# Substitutions in a minibinder against a Streptomyces LuxR-type protein

The target is an HTH luxR-type domain-containing protein from Streptomyces, possibly just one domain of it. The site is a largely hydrophobic surface of β-strands, bordered by helical and loop residues.

Target sequence: MTSNRKHSAVVCSAVADSLAEAPRPAREGRGRLAVRLLASGGALELTAECHRSFAETYLDVRMTKGELREALIVDGRTALVQSGNGSAGRHAAVITDPAAVGALDLLFAGAWAGARPVADELRLDRSLRGAQTRRILEQLCAGRTDDVAAREIDVSLRTYRRHVADIMRELGANSRFQAGARAVELGLLERC

Starting minibinder, 64 residues: RPRSVRFFSYDDDDDDDDLFIFKMLRLLEAMEAGDDEEIERLLSSVSSPEERELMLSFYEAVEA

In silico complex, binder last:
């Protein structure tokens, strides 16, 4: 647990609800934050942490593969930038210089645009771990022809081929060999 | 006015609990809600003088 947290980085852009880009009902009195959280690391653990921590905040969470520094940008005007691994103490700064905050906000926007929503990451993982998907992957790894494989799992040849195409697309595979390799790499199969 | 139950409270800066940035988001949430009692609680919950100073600086910068 502890070492995994040090590999995860969180970059947040928090906007008061009245300044959020998404449509919001106008309101008087108490505001509500709209937070765009950009993170690396495990999507499931991060999602649980966020929901536990922010009951009254709209969260839009995306995952990136890049290295991140911990930063919090508020309304495009104030930033908290943090460096350090916890135990040795934090090196952190509050930044209000408009040029500096603007640069951070632009970097966030670029990274945000390329990041994948965490809901899509969770759905993709669930989709690929279904029993039907496993059976199809086993047929591909065994080297069976589509006709034989379709009969083995009791579907039409057309249905089987559609499933194979869907699985290859979700794995990002251009060949059946590559699909098998990716499936083992992701833990969907023990061996191919 | 009841009193005199001795509550024992250590600040338990559990190193597997919360990221510091999530504490700052809670502070921001309380500021946006105008929840002065929660703001005071959050500022008082931090045992490190360096963290408290950082939280105060952030608070003042956002308020400005």
């Amino acid at each position: 647990m502890t070492s995994n947290r040090k590999h995860s980085a969180v970059v947040c852009s928090a906007v008061a609800d009245s300044l959020a880009e998404a449509p919001r009902p106008a309101r008087e009195g108490r505001g509500r934050l709209a937070v765009r959280l950009l993170a690396s690391g495990g999507a499931l653990e991060l999602t649980a942490e966020c929901h536990r921590s922010f009951a009254e905040t709209y969260l839009d969470v995306r995952m990136t593969k890049g290295e991140l520094r911990e930063a919090l940008i508020v309304d495009g005007r104030t930033a908290l930038v943090q460096s350090g691994n916890g135990s040795a103490g934090r090196h952190a700064a509050v930044i209000t210089d408009p040029a500096a905050v603007g640069a951070l906000d632009l970097l966030f926007a670029g990274a945000w645009a390329g990041a994948r929503p965490v809901a899509d990451e969770l759905r993709l993982d669930r989709s690929l771990r279904g029993a039907q998907t496993r059976r199809i992957l086993e047929q591909l790894c065994a080297g069976r022809t589509d006709d034989v494989a379709a009969r083995e799992i009791d579907v039409s040849l057309r249905t089987y081929r559609r499933h194979v195409a869907d699985i290859m697309r979700e794995l990002g595979a251009n060949s059946r060999f590559q699909a098998g390799a990716r499936a083992v790499e992701l833990g969907l199969l023990e061996r191919c | 006015r009841p009193r005199s139950v001795r509550f024992f409270s250590y600040d338990d800066d559990d190193d597997d609990d919360d990221l510091f940035i999530f504490k700052m988001l809670r502070l921001l949430e309380a500021m946006e809600a105008g929840d002065d009692e929660e703001i005071e609680r959050l500022l008082s919950s931090v045992s490190s003088p360096e963290e408290r100073e950082l939280m105060l600086s952030f608070y003042e910068a956002v308020e400005a």

At the outset, the binder's first helix lays Phe20, Ile21, Phe22, Met24, Leu25 and Leu28 across a target surface that includes Val35, Phe54, Leu72, Val74 and Leu80. Its third helix adds Leu54, Phe58 and Val62 alongside. Every structure here is computed, and every binding outcome is inferred from those models rather than measured.

## 1. p.Met55Leu

The p.Met55Leu mutant is predicted to bind about as tightly as the starting design. Neither side chain at this third-helix position keeps hold of the target. The binder resettles, bringing its Arg6, Phe7 and Leu19 against target His91, Arg90 and Val10, to no net benefit. Met55 stays.

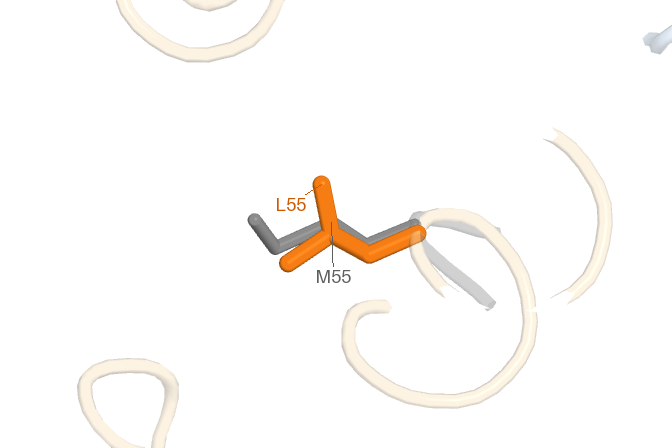
The p.Met55Leu site, with no target residue near enough to draw; close-ups show old side chains in gray, new ones in orange and target residues in blue. The close-ups each come from a single predicted structure, whose polar contacts are dashed; the description keeps to bonds found in a majority of the models.

## 2. p.Arg26Glu

With p.Arg26Glu, the score is essentially unchanged. In the first helix, arginine hydrogen-bonds to target Ser53 and leans on Phe54, while glutamate keeps only the Phe54 contact. Binder Glu29 also loses its bond to the target's Thr57 backbone. Both hydrogen bonds appear dispensable, but with nothing gained, Arg26 remains.

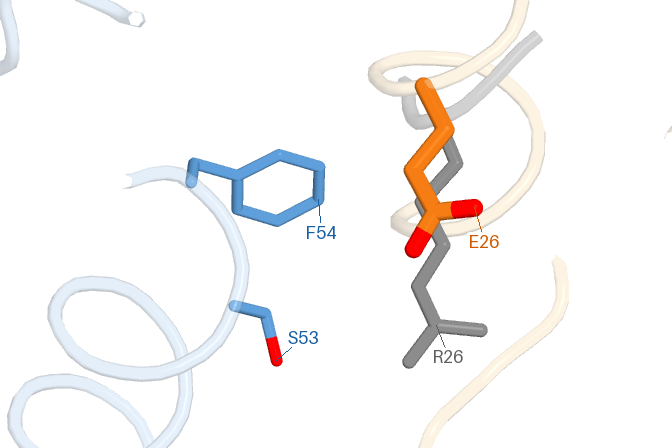
The p.Arg26Glu substitution beside target Ser53 and Phe54.

## 3. p.Leu19Met/p.Gly34Pro

The pair p.Leu19Met/p.Gly34Pro leaves predicted binding about where it was and is set aside. Both are peripheral loop positions. Binder Leu19 grazes target Val10 and Glu70, and methionine only Glu70. Binder Gly34 brushes target Arg30, whereas proline finds no lasting partner.

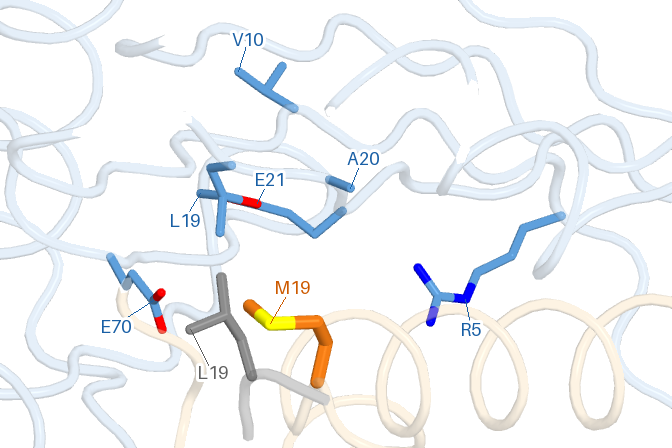
The p.Leu19Met substitution, with target residues including Val10 and Glu70.

## 4. p.Ala33Gly

By the score, p.Ala33Gly is level with the starting design. At the end of the first helix, a backbone hydrogen bond to target Arg30 gives way to a faint contact with Arg32, and binder Leu28 slips off target Leu33. This edge seems tolerant of rearrangement. Alanine is retained.

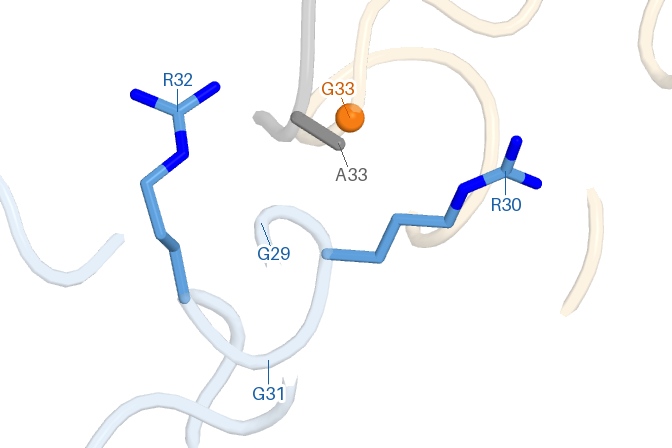
The p.Ala33Gly substitution next to target Gly29 through Arg32.

## 5. p.Phe20Trp

Predicted affinity hardly moves with p.Phe20Trp. Phenylalanine in the first helix already covers target Leu80, and the larger indole extends to Gln82 as well. Reaching that polar neighbor apparently adds little, so Phe20 stays.

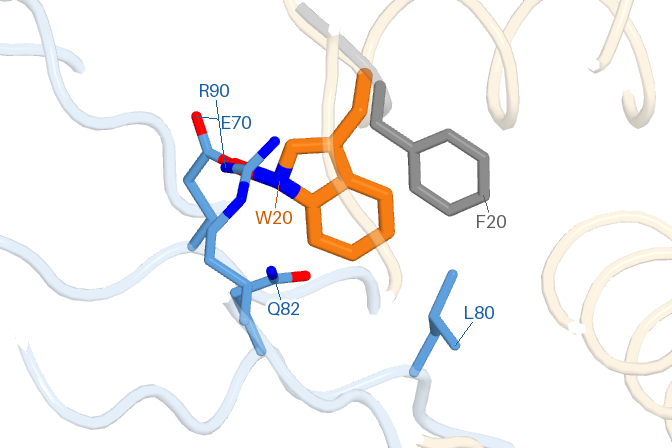
The p.Phe20Trp substitution among target Glu70, Leu80, Gln82 and Arg90.

## 6. p.Asp18Asn

The p.Asp18Asn mutant is neither superior nor inferior by the score. The binder's loop aspartate lies near target Glu49, and asparagine removes that pairing of negative charges without forming a stable contact. Any repulsion is probably weak, perhaps screened by solvent. The substitution is not kept.

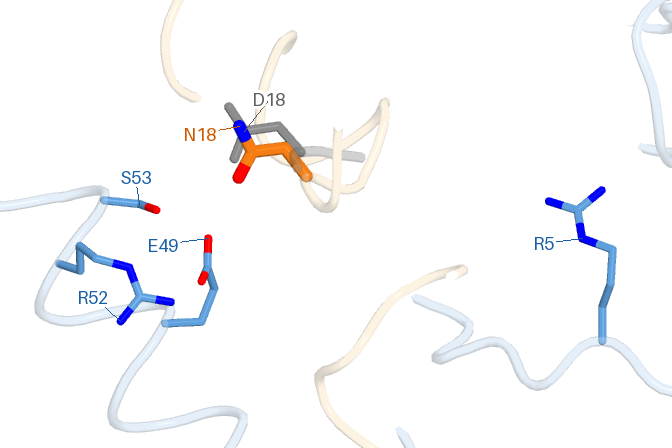
The p.Asp18Asn substitution near target Glu49, Arg52 and Ser53.

## 7. p.Glu51Tyr

Introducing p.Glu51Tyr makes no appreciable difference to predicted binding. Neither glutamate nor tyrosine engages the target consistently from this third-helix position. The starting sequence is still the best design so far.

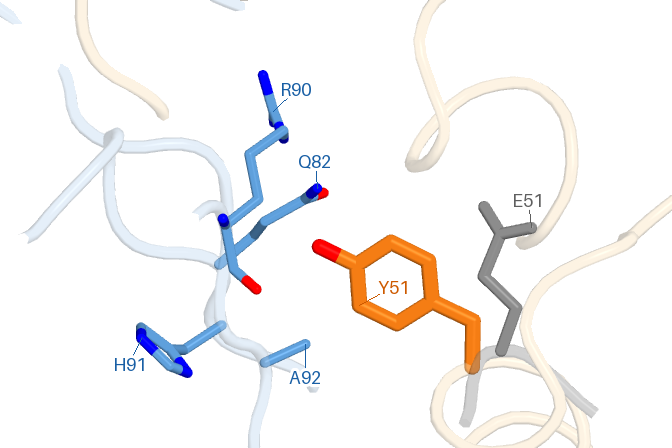
The p.Glu51Tyr substitution with target Gln82, Arg90, His91 and Ala92.

## 8. p.Asp17Arg/p.Glu29Val

The double mutant p.Asp17Arg/p.Glu29Val is predicted to bind more tightly and becomes the best design so far. In the binder's loop, Asp17 only skims target Arg5, and arginine has no regular partner. In the first helix, Glu29 gives up hydrogen bonds to target Thr57 and the Glu56 backbone, and valine instead rests against target Leu33 as the binder repositions. Extending the helix's hydrophobic face is a plausible explanation, but neither substitution is tested alone.

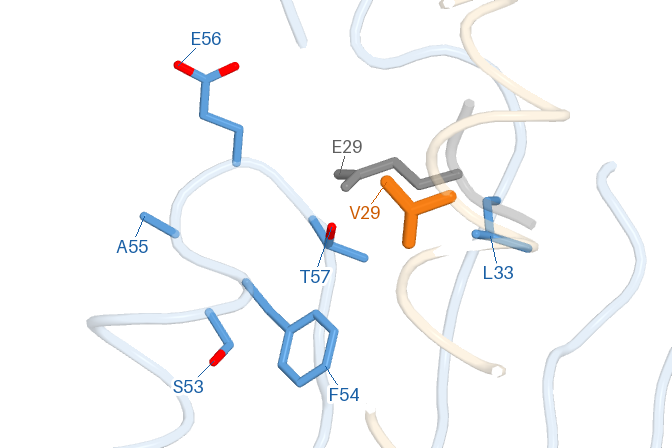
The p.Glu29Val substitution, with target residues including Leu33, Glu56 and Thr57.

## 9. p.Ile21Arg

With p.Ile21Arg, the design is predicted to bind more weakly. Isoleucine in the first helix nestles against target Glu70, Ala71, Leu72 and Leu80. Arginine forms a salt bridge with Glu70 and reaches Gln82 but abandons the nonpolar residues, while binder Phe20 loses touch with target Gln82. The charge pair probably cannot repay the lost hydrophobic packing. Ile21 stays.

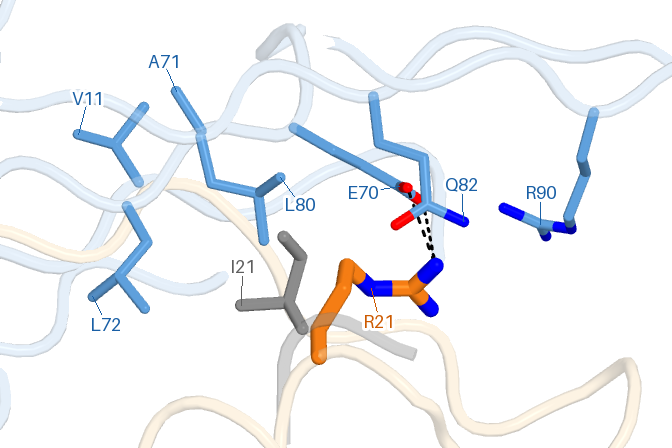
The p.Ile21Arg substitution amid target Glu70, Ala71, Leu72, Leu80 and Gln82.

## 10. p.Ser57Phe

The p.Ser57Phe mutant is superior by the score and is carried forward. Serine in the third helix scarcely reaches target Val94, whereas the phenyl ring sits against it, a good nonpolar match. The binder also moves: its Ser4 gains backbone hydrogen bonds with target Thr96 and Asp97, while its Leu54 leaves target Leu80. The benefit may come from both the ring and the added backbone pairing.

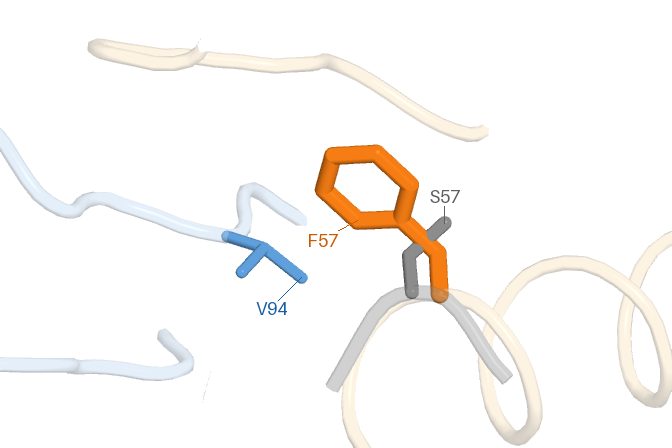
The p.Ser57Phe substitution beside target Val94.

## 11. p.Tyr10Trp

Tighter binding is predicted for p.Tyr10Trp, which joins the best design so far. In the binder's strand, both residues pair with the backbone of target Arg90 and lie against that residue. Tryptophan sacrifices a hydrogen bond to target Gln82 but covers Ala92, and binder Leu54 moves from Ala92 back to target Leu80. A broader ring seems to be worth more here than the hydroxyl.

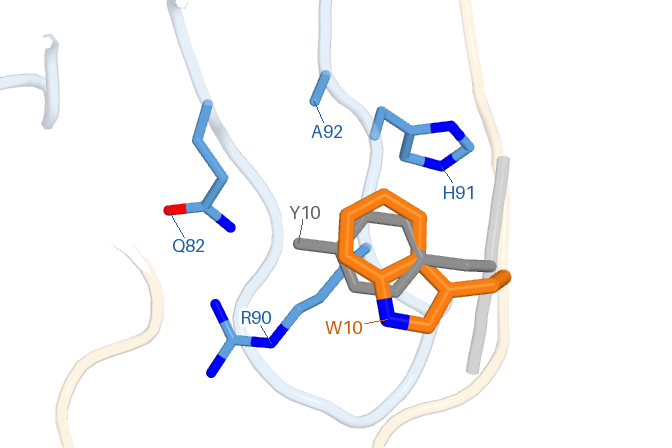
The p.Tyr10Trp substitution alongside target Gln82, Arg90, His91 and Ala92.

## 12. p.Ile21Asn

By the score, p.Ile21Asn is inferior, and it is dropped. Asparagine hydrogen-bonds to target Glu70 but forfeits isoleucine's fit against Ala71, Leu72 and Leu80. As with arginine, a polar link to Glu70 looks like a poor trade for covering this hydrophobic patch.

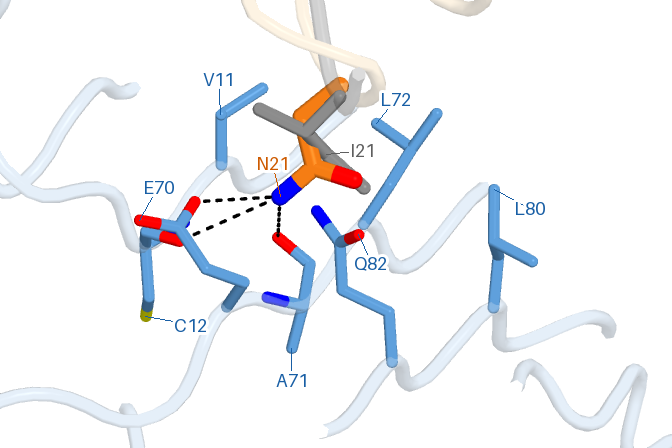
The p.Ile21Asn substitution with target Glu70, Ala71, Leu72 and Leu80.

## 13. p.Phe7Val/p.Val62Phe

The p.Phe7Val/p.Val62Phe mutant is predicted to bind far more weakly and is discarded. In the binder's strand, Phe7 lies on target Ala93, while valine only grazes Ala92 and Ala93. In the third helix, Val62 fits against target Val74 and Thr78, but phenylalanine meets His7 and Leu33 instead.

The binder is displaced, gaining contacts with target Ser18, Glu21 and Pro23 while its own Phe22 and Leu25 come off target Phe54. Too little bulk at position 7, too much at 62, or both could be responsible.

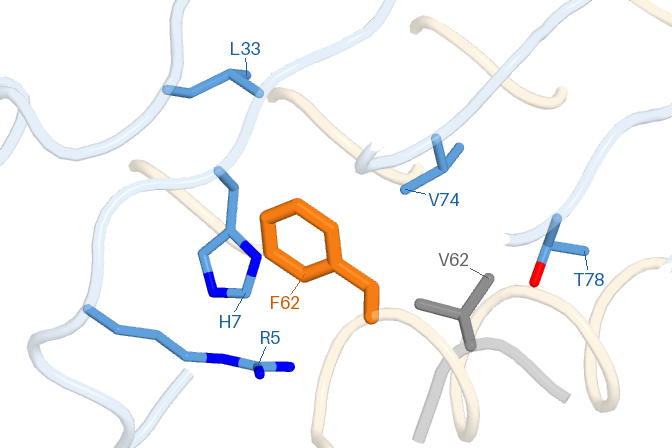
The p.Val62Phe substitution with target His7, Leu33, Val74 and Thr78.

## 14. p.Phe8Ala

The p.Phe8Ala mutant is far inferior by the score. Phenylalanine in the binder's strand pairs with the backbone of target Ala92 and covers Val94; alanine does neither, and binder Phe7 loses target Ala93. Binder Leu54 and Phe58 pick up contact with Val94 without rescuing the design. Since alanine could make the same backbone bonds, the ring probably holds the strand in place. Phe8 is retained.

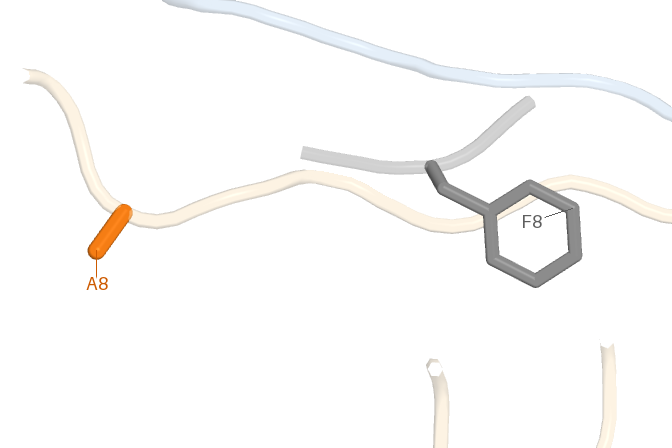
The p.Phe8Ala site, with the old binder laid onto the new pose and no target residue near enough to draw.

## 15. p.Trp10Tyr/p.Asp12Leu

Weaker binding is predicted for p.Trp10Tyr/p.Asp12Leu, so neither substitution is kept. Tyrosine regains the hydrogen bond to target Gln82 and touches Arg90, His91 and Ala92, but binder Leu54 loses target Leu80. In the adjoining binder loop, leucine stays against target Arg90 without aspartate's salt bridge. Undoing the earlier tryptophan gain probably contributes, and the cost of losing the salt bridge cannot be separated from it.

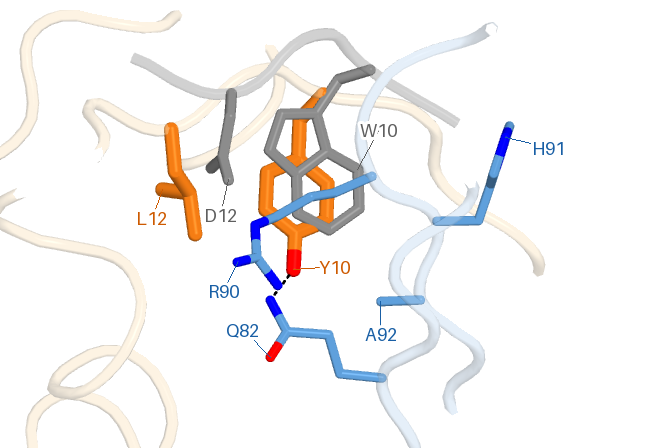
The p.Trp10Tyr/p.Asp12Leu pair beside target Gln82, Arg90, His91 and Ala92.

## 16. p.Glu32Trp

With p.Glu32Trp, predicted binding is on a par with the best design so far. Glutamate, late in the first helix, rests on target Leu33. Tryptophan also reaches target Gly29, Gly31 and Tyr58 and bonds to the Arg30 and Gly31 backbones. Other packing appears elsewhere, though binder Leu28 loses target Leu33. The contacts do not readily explain the lack of gain, and Glu32 stays.

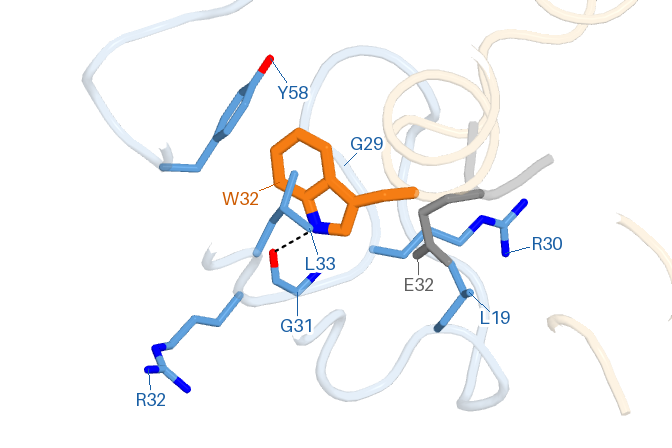
The p.Glu32Trp substitution near target Gly29 through Leu33 and Tyr58.

## The resulting design and what the target wants

The best design overall is mutant 11, carrying p.Tyr10Trp/p.Asp17Arg/p.Glu29Val/p.Ser57Phe. It is predicted to bind far more tightly than the start, and its interface is modelled with confidence.

Final sequence: RPRSVRFFSWDDDDDDRDLFIFKMLRLLVAMEAGDDEEIERLLSSVSSPEERELMLFFYEAVEA

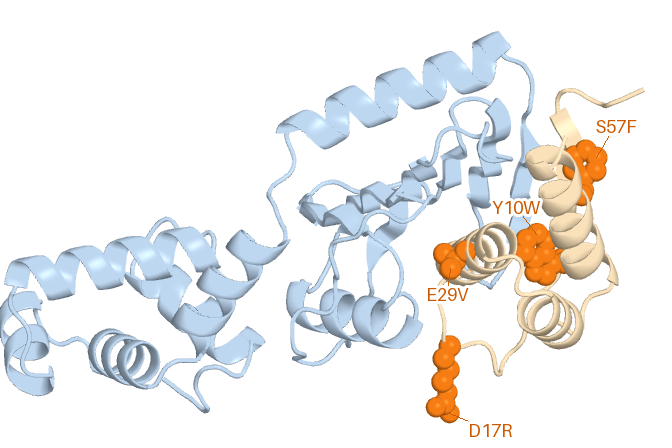
The whole final complex, with the target pale blue, the binder pale orange and side chains that differ from the start as orange spheres.

The predictions favor a binder strand paired along target Arg90 to Val94 and supported by aromatic side chains: Phe8 and the third helix's Phe57 on target Val94, and Trp10 over target Arg90 and Ala92. Binder Phe7, the acidic Asp12 and the compact Val62 also look worth keeping, although each is changed only as part of a pair.

On the helices, the models favor a continuous hydrophobic face. Binder Ile21 should stay nonpolar against target Leu72 and Leu80. The final model also places binder Phe22 and Leu25 on target Phe54, binder Val29 on target Leu33, and binder Phe58 across target Leu72, Val74 and Leu80.

The predictions argue against shrinking the strand's aromatic residues or trading central hydrophobic packing for polar bonds to target Glu70. They offer little reward for merely adding contacts at the rim.